The target is a bacterial DRTGG domain-containing protein.

Target sequence: MTLNEIKDILQAEVLTSNFDTDMHIEKVCSTDLMSDVLAFSQSGDLLLTGLVDGAAVRTADIAHVKAIVFVRGKRPSKETITLADEKNIPLLATKLSMFETCGRLYVNKLQTSINAG

Starting minibinder sequence: SRTMRRTAELLRRMVAGELTSEVLDEFADSLIDLFEEYKRNPSPEAERSLGDFVIYLLREARGLPALKAKIKGMALKAARHYAPDLEEPIRRN

Co-folded model of the target and the binder:
Amino acid sequence: MTLNEIKDILQAEVLTSNFDTDMHIEKVCSTDLMSDVLAFSQSGDLLLTGLVDGAAVRTADIAHVKAIVFVRGKRPSKETITLADEKNIPLLATKLSMFETCGRLYVNKLQTSINAG
Amino acid sequence: SRTMRRTAELLRRMVAGELTSEVLDEFADSLIDLFEEYKRNPSPEAERSLGDFVIYLLREARGLPALKAKIKGMALKAARHYAPDLEEPIRRN
């Protein structure tokens, strides 16, 4: 599934100036805990989170997360958006709850992440 | 180092029962800071010191297998990103 298709399914706003519409996403990590992203996410994941601070982008960079969707209409600071642009990690925001966001992606055949090891 | 002391203190708090999402995320940040400090000034001595310290953390967490597994996963990702030669030693522990 492409990032542009995900954007449309989630009715999401693109927050970053870089946005690769053809970026392919197969797996999703959904959590508000950056320690879970570090411990359990897989390279190439889409991250769904309600955590909007710079830790999300720093963690995504280390874990090789491809893109981040912020749920519940939450928006990161301009500084966080700038950091994400520097690291080539697209940021999106949706008004949907975490449950609705996960549900829409799940019925569209995106899979949960498996253990990284 | 100062960052090593902070990381060890956060682990000690978690092992003593203060295993909260806030403390765990602070621990994760401190652990990543160690690898970034190494990357800024790498040397064989710094690599060995960092590796020994990570193995020490895993040993200290051995009484809480779920916590140990989480720390190991974090350390493996940090090593893969900042200090690839440490990946194998960390995996063994």

Every structure and every effect on binding described here comes from computation, not from measurement.

What happens when the binder takes two substitutions, S to A at position 21 and G to N at position 73? The mutant is a better predicted binder and becomes the reference. In the binder's second helix, A21 rests against target L33 as S21 did. In its fourth helix, G73 only grazed target L38 and A39, whereas N73 sits against A39. Binder D25 also gains a hydrogen bond to the backbone of target M34. The added contact may help, but neither substitution can be credited alone.

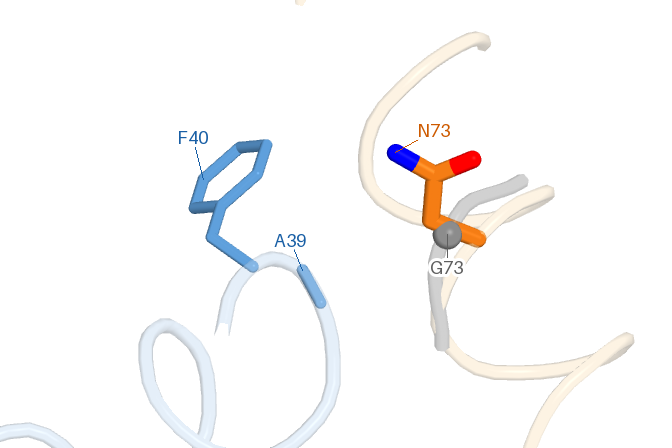
G to N at position 73 is shown with target A39 and F40, with the old residue gray, the new one orange and the target's residues blue. In every panel, a dashed line is a polar contact in that particular model; the text counts only contacts that most of the models share.

How does the binder respond to D to Y at position 29 together with I to F at position 32? The modelled interface deteriorates sharply, and the reference stands. Binder D29 made a salt bridge and a backbone hydrogen bond with target R58, while I32 nestled against target L38, R58 and I62. The mutant cannot be placed reliably on the target, so its contacts cannot show which ring is responsible.

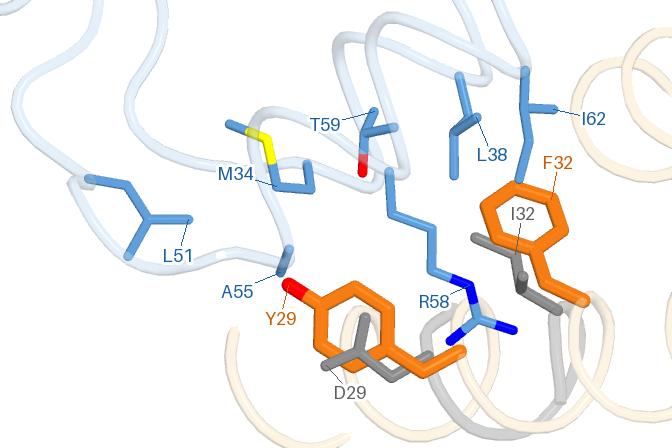
D to Y at position 29 and I to F at position 32 appear with target M34, L38, L51, A55, R58, T59 and I62.

What about L to Y at position 24 with A to V at position 28? This mutant is a much poorer predicted binder, with no dependable binding arrangement, and is dropped. In the second helix, L24 skimmed target S35 and A28 lay against it. Both replacements are bulkier and might crowd that serine, though their effects cannot be separated.

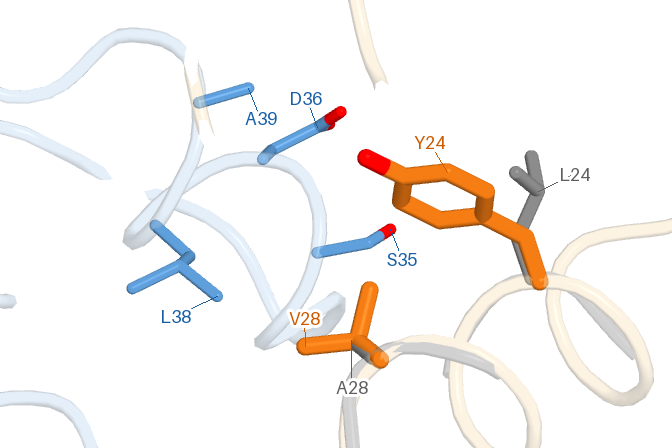
L to Y at position 24 and A to V at position 28 are laid onto the reference's pose, near target S35, L38 and A39.

What follows from M to F at position 74? The modelled interface deteriorates greatly, so M74 stays. This fourth-helix methionine lies across S35, L38 and A39 on a target helix, and with phenylalanine there is no trustworthy placement. A rigid ring probably cannot follow that surface as a flexible chain does.

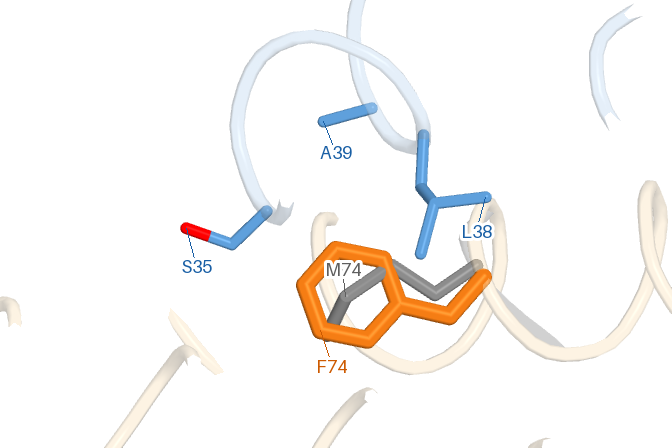
M to F at position 74 is shown with target S35, L38 and A39.

And M to H at position 74? The result is again a far poorer predicted binder whose position on the target is uncertain, and methionine is retained. Histidine is both rigid and more polar, so it plausibly lacks the shape and the nonpolar character suited to target L38 and A39.

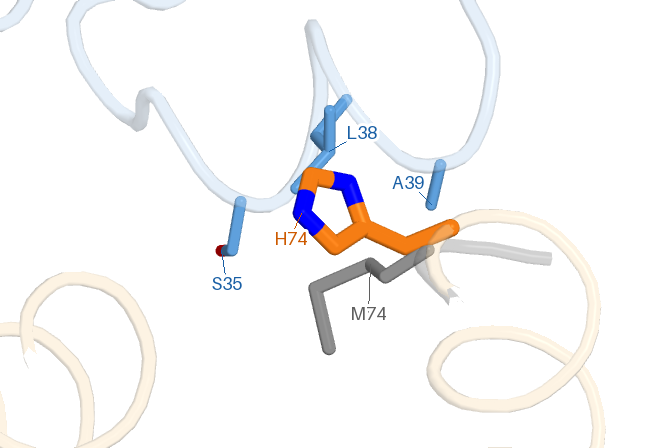
M to H at position 74 is laid onto the reference's pose beside target S35, L38 and A39.

How does E to Y at position 36 fare? It gives a poorer predicted binder and is not kept. E36, in the binder's second helix, formed a salt bridge with target R58, but the uncharged Y36 finds no lasting contact. Binder K70 also loses its hydrogen bond to target S35. The acid's charge appears to be useful here.

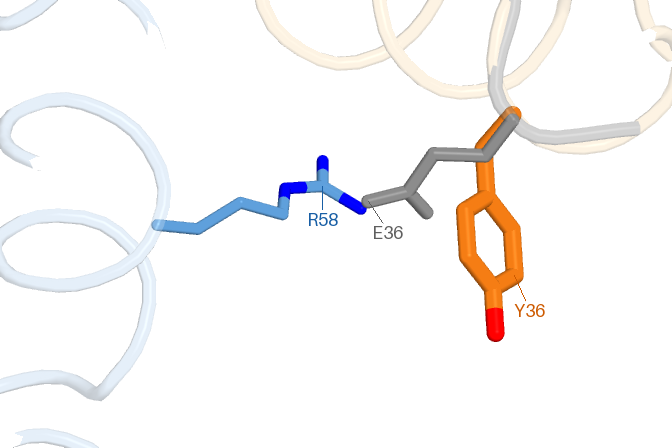
E to Y at position 36 is shown with target R58.

What is the effect of D to Y at position 25 combined with K to F at position 77? The modelled interface deteriorates severely, leaving no reliable pose, and the reference holds. Binder D25 touched target L33 and M34 and hydrogen-bonded to the M34 and S35 backbone and to the S35 side chain. Binder K77 bonded to the backbone of target L38 and S41 while leaning on L38 and A63. Aromatic rings are unlikely to reproduce these polar links, but either loss could be the cause.

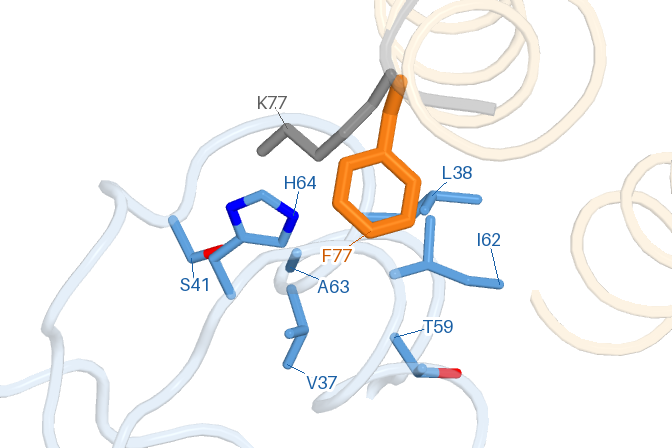
K to F at position 77 is laid onto the reference's pose, among target L38, S41, I62 and A63.

What does L to Q at position 24 do? The mutant is a much better predicted binder and becomes the new reference. The contacts do not explain this: Q24 only brushes target S35, as L24 did, and binder D29 even loses its backbone hydrogen bond to target R58. A polar side chain may simply suit this edge of the interface better than leucine.

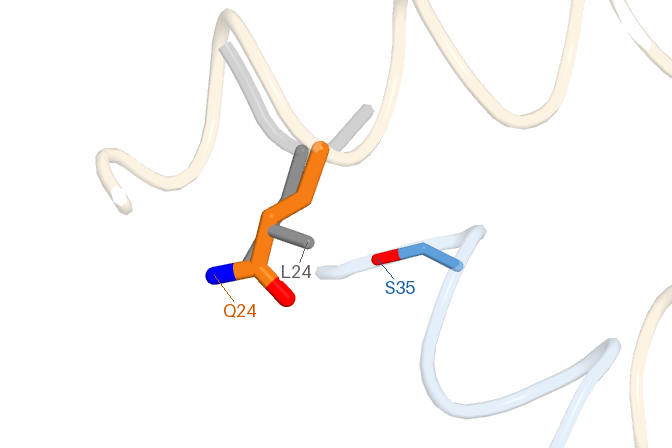
L to Q at position 24 is shown with target S35.

How does I to F at position 32 behave on its own? The modelled interface deteriorates greatly, and I32 stays. F32 still meets target L38 and I62 but loses isoleucine's contact with R58. The ring is hydrophobic, yet apparently too large for this space, which may also account for the earlier result when it was paired with Y29.

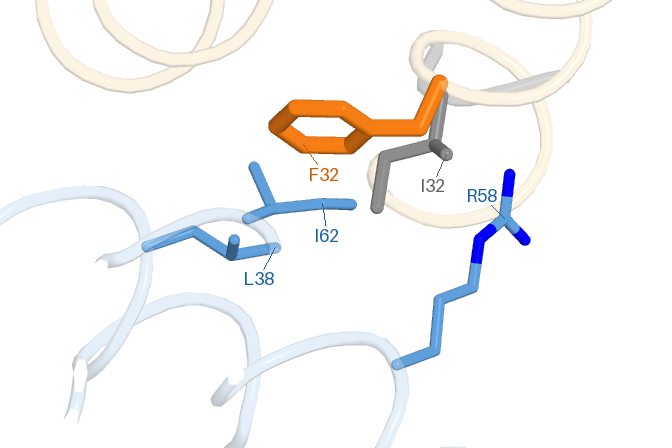
I to F at position 32 is shown with target L38, R58 and I62.

What comes of L to N at position 64? Predicted binding is essentially unchanged, and the reference keeps L64. The position lies in a binder loop where neither residue makes sustained contact with the target, so a change in polarity probably has little to act on.

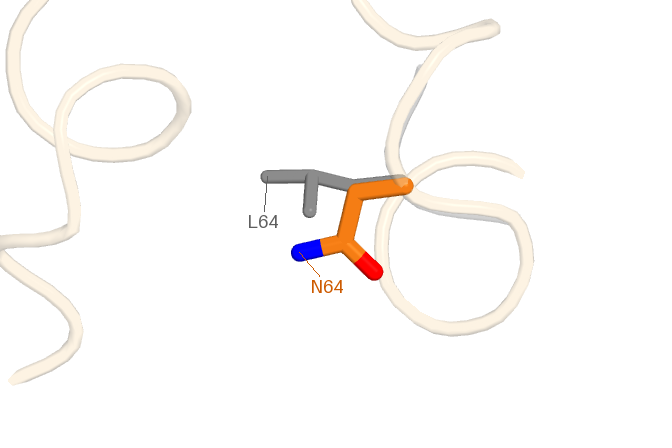
L to N at position 64 is shown, with no target residue near enough to draw.

What happens with D to Y at position 29 alone? The modelled interface improves, and this mutant becomes the reference. The binder gives up D29's salt bridge with target R58, and Y29 instead settles against target M34 and A55. Covering these nonpolar residues seems to be worth more than the lost bridge, perhaps because binder D33 and E36 still pair with R58.

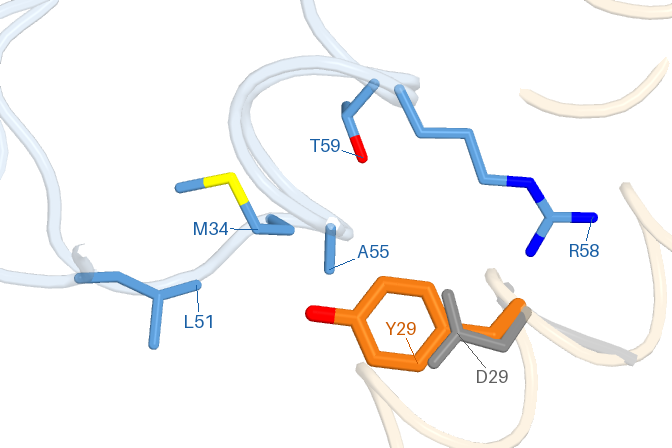
D to Y at position 29 appears with target M34, L51, A55, R58 and T59.

And I to V at position 32? The mutant is about as good a predicted binder as the reference, which remains in place. The shorter V32 keeps contact with target R58 and I62 but no longer reaches L38, while binder K77 gains a hydrogen bond to target S41. The site seems to accept a smaller branched residue more readily than a large ring.

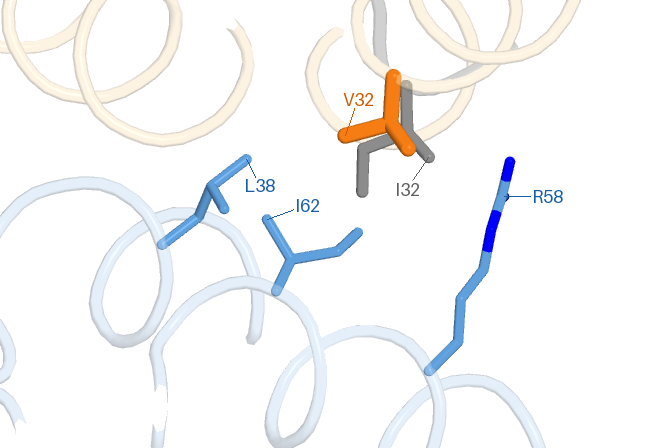
I to V at position 32 is shown with target L38, R58 and I62.

How does K to R at position 77 compare? The modelled interface is of much the same quality, so K77 stays. Like lysine, arginine lies along target L38 and A63 and bonds to the backbone of S41, in a target loop. It trades the bond to the L38 backbone for one to the S41 side chain. Either long, basic residue appears able to serve here.

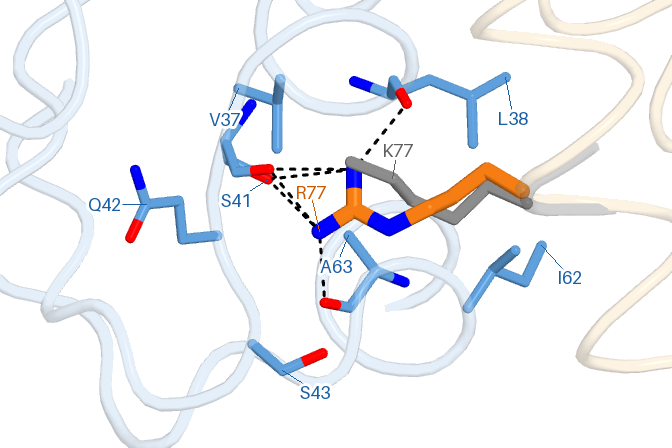
K to R at position 77 appears with target L38, S41, I62 and A63.

What about K to R at position 70? This mutant is a poorer predicted binder and is set aside. In the fourth helix, R70 preserves lysine's hydrogen bond to target S35, its salt bridge with D36 and its contact with A39 and F40, but loses the close packing against S35 and D36. The charge is the same, so the broader tip of arginine probably fits less well.

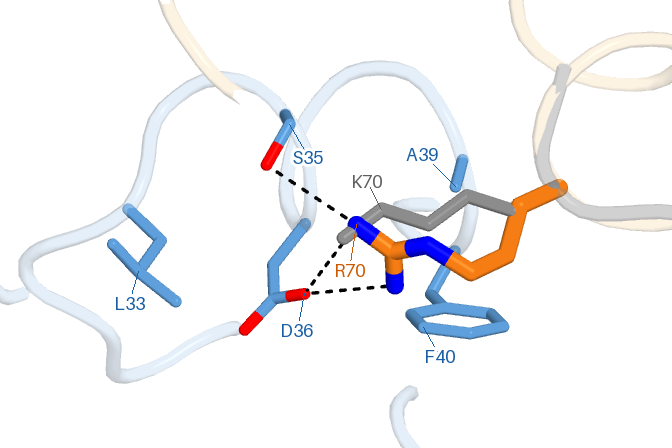
K to R at position 70 is shown with target L33, S35, D36, A39 and F40.

What results from M to K at position 74? The modelled interface deteriorates sharply, and M74 remains. K74 still touches target S35, L38 and A39 and adds a hydrogen bond to S35. However, binder D25 and K70 both lose their bonds to that serine, and K70 stops resting against it. The new charge seems to disrupt the existing network. Taken with phenylalanine and histidine, this suggests a need for both flexibility and nonpolar character.

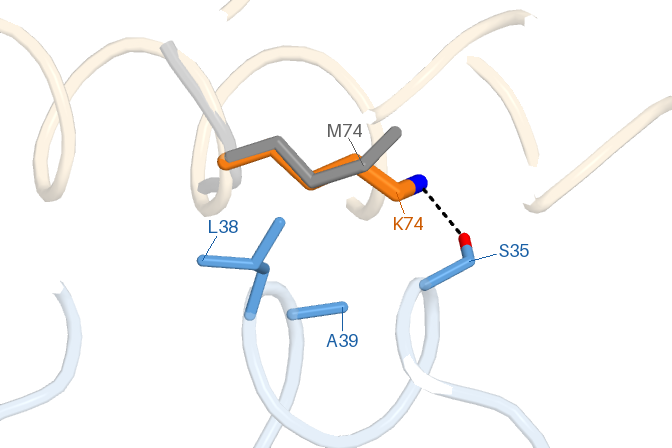
M to K at position 74 is shown with target S35, L38 and A39.

How does the binder take A to S at position 28? The modelled interface neither improves nor deteriorates appreciably, and A28 is kept. Serine sits against target S35 just as alanine did, and binder K77 picks up a hydrogen bond to target S41. The replacement is presumably small enough to fit the same space.

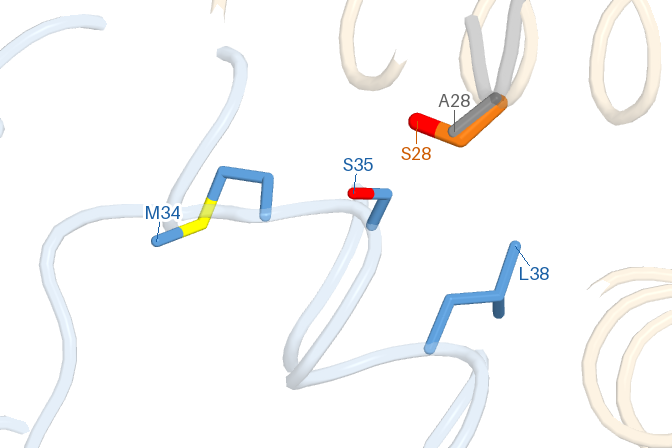
A to S at position 28 is shown with target M34, S35 and L38.

What does A to P at position 21 bring? Predicted binding stays about level, and the reference is unchanged. By now A21 only grazes target L33, and P21 does likewise. Proline often disturbs helices, but this peripheral position appears to tolerate it.

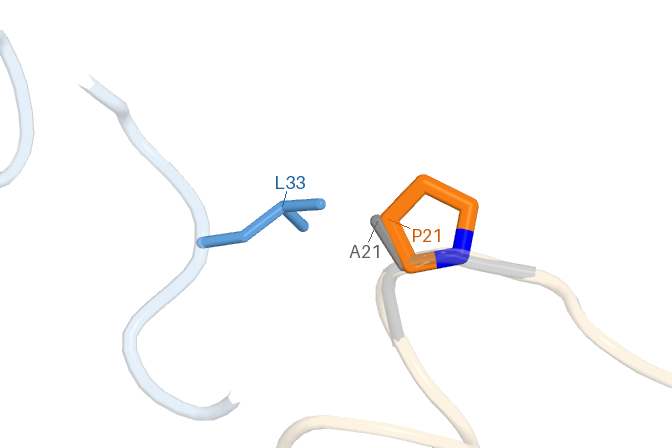
A to P at position 21 is shown with target L33.

What happens when D to H at position 33 accompanies K to R at position 77? The mutant is a poorer predicted binder and is not adopted. Binder D33 formed a salt bridge with target R58, whereas H33 holds no consistent contact, and binder I32 also loses touch with R58. Binder R77 keeps lysine's contacts and adds a bond to the target's S41 side chain. Since R77 alone made little difference, losing the acid at 33 is the likelier cause.

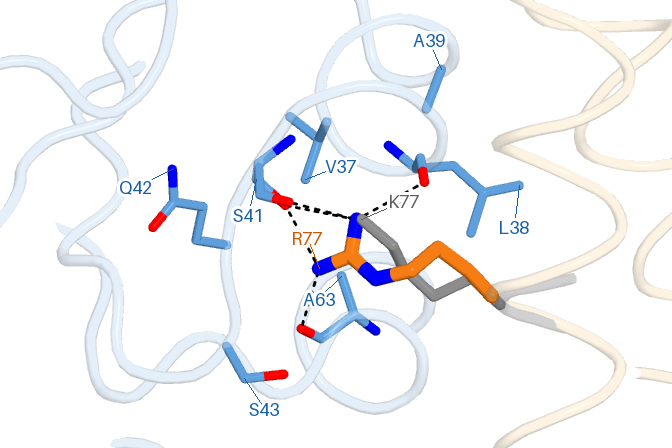
K to R at position 77 appears with target L38, A39, S41 and A63.

And A to R at position 28? The modelled interface deteriorates greatly, and alanine stays. R28 touches target M34 and L38 as well as S35, but binder D25 loses a hydrogen bond to S35, and Y29 loses its hold on target M34 and A55. Where alanine and serine fit, the long arginine apparently displaces more valuable contacts than it makes.

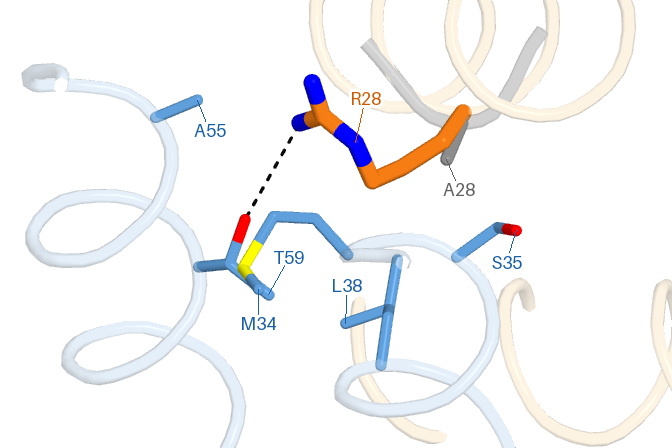
A to R at position 28 is shown with target M34, S35, L38, A55 and T59.

The best design overall carries S to A at position 21, L to Q at position 24, D to Y at position 29 and G to N at position 73. It is a far better predicted binder than the starting design, and its interface is modelled with confidence.

Final sequence: SRTMRRTAELLRRMVAGELTAEVQDEFAYSLIDLFEEYKRNPSPEAERSLGDFVIYLLREARGLPALKAKIKNMALKAARHYAPDLEEPIRRN

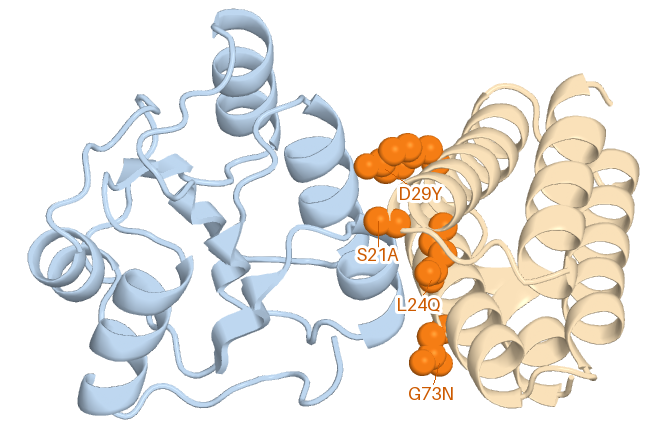
The final complex is shown with the target pale blue, the binder pale orange and the side chains that differ from the start as orange spheres.

What, then, does this target want from a binder? The predictions favor two helices that combine snug nonpolar packing with well-placed polar groups. Around target S35, they favor hydrogen bonds from binder D25 and K70, with K70 also pairing with target D36. Binder position 28 should be small, like alanine or serine, and position 24 does better with glutamine than leucine. Over target L38 and A39, flexible, nonpolar methionine is preferred at binder position 74. Beside it, N73 touches target A39 and bonds to its backbone, and lysine or arginine at 77 reaches target S41.

Around target R58, the predictions favor acids at binder positions 33 and 36, isoleucine or valine at 32, and tyrosine at 29 to cover target M34 and A55. Binder H81 and Y82 also contact target I62, though neither was varied. The changes to avoid are a long side chain at 28, a large ring at 32, a ring or a charge at 74, arginine at 70, removal of the acid at 33 or 36, and aromatic residues at 25 and 77 together. In these models, an extra contact is a poor bargain when it breaks the network around target S35.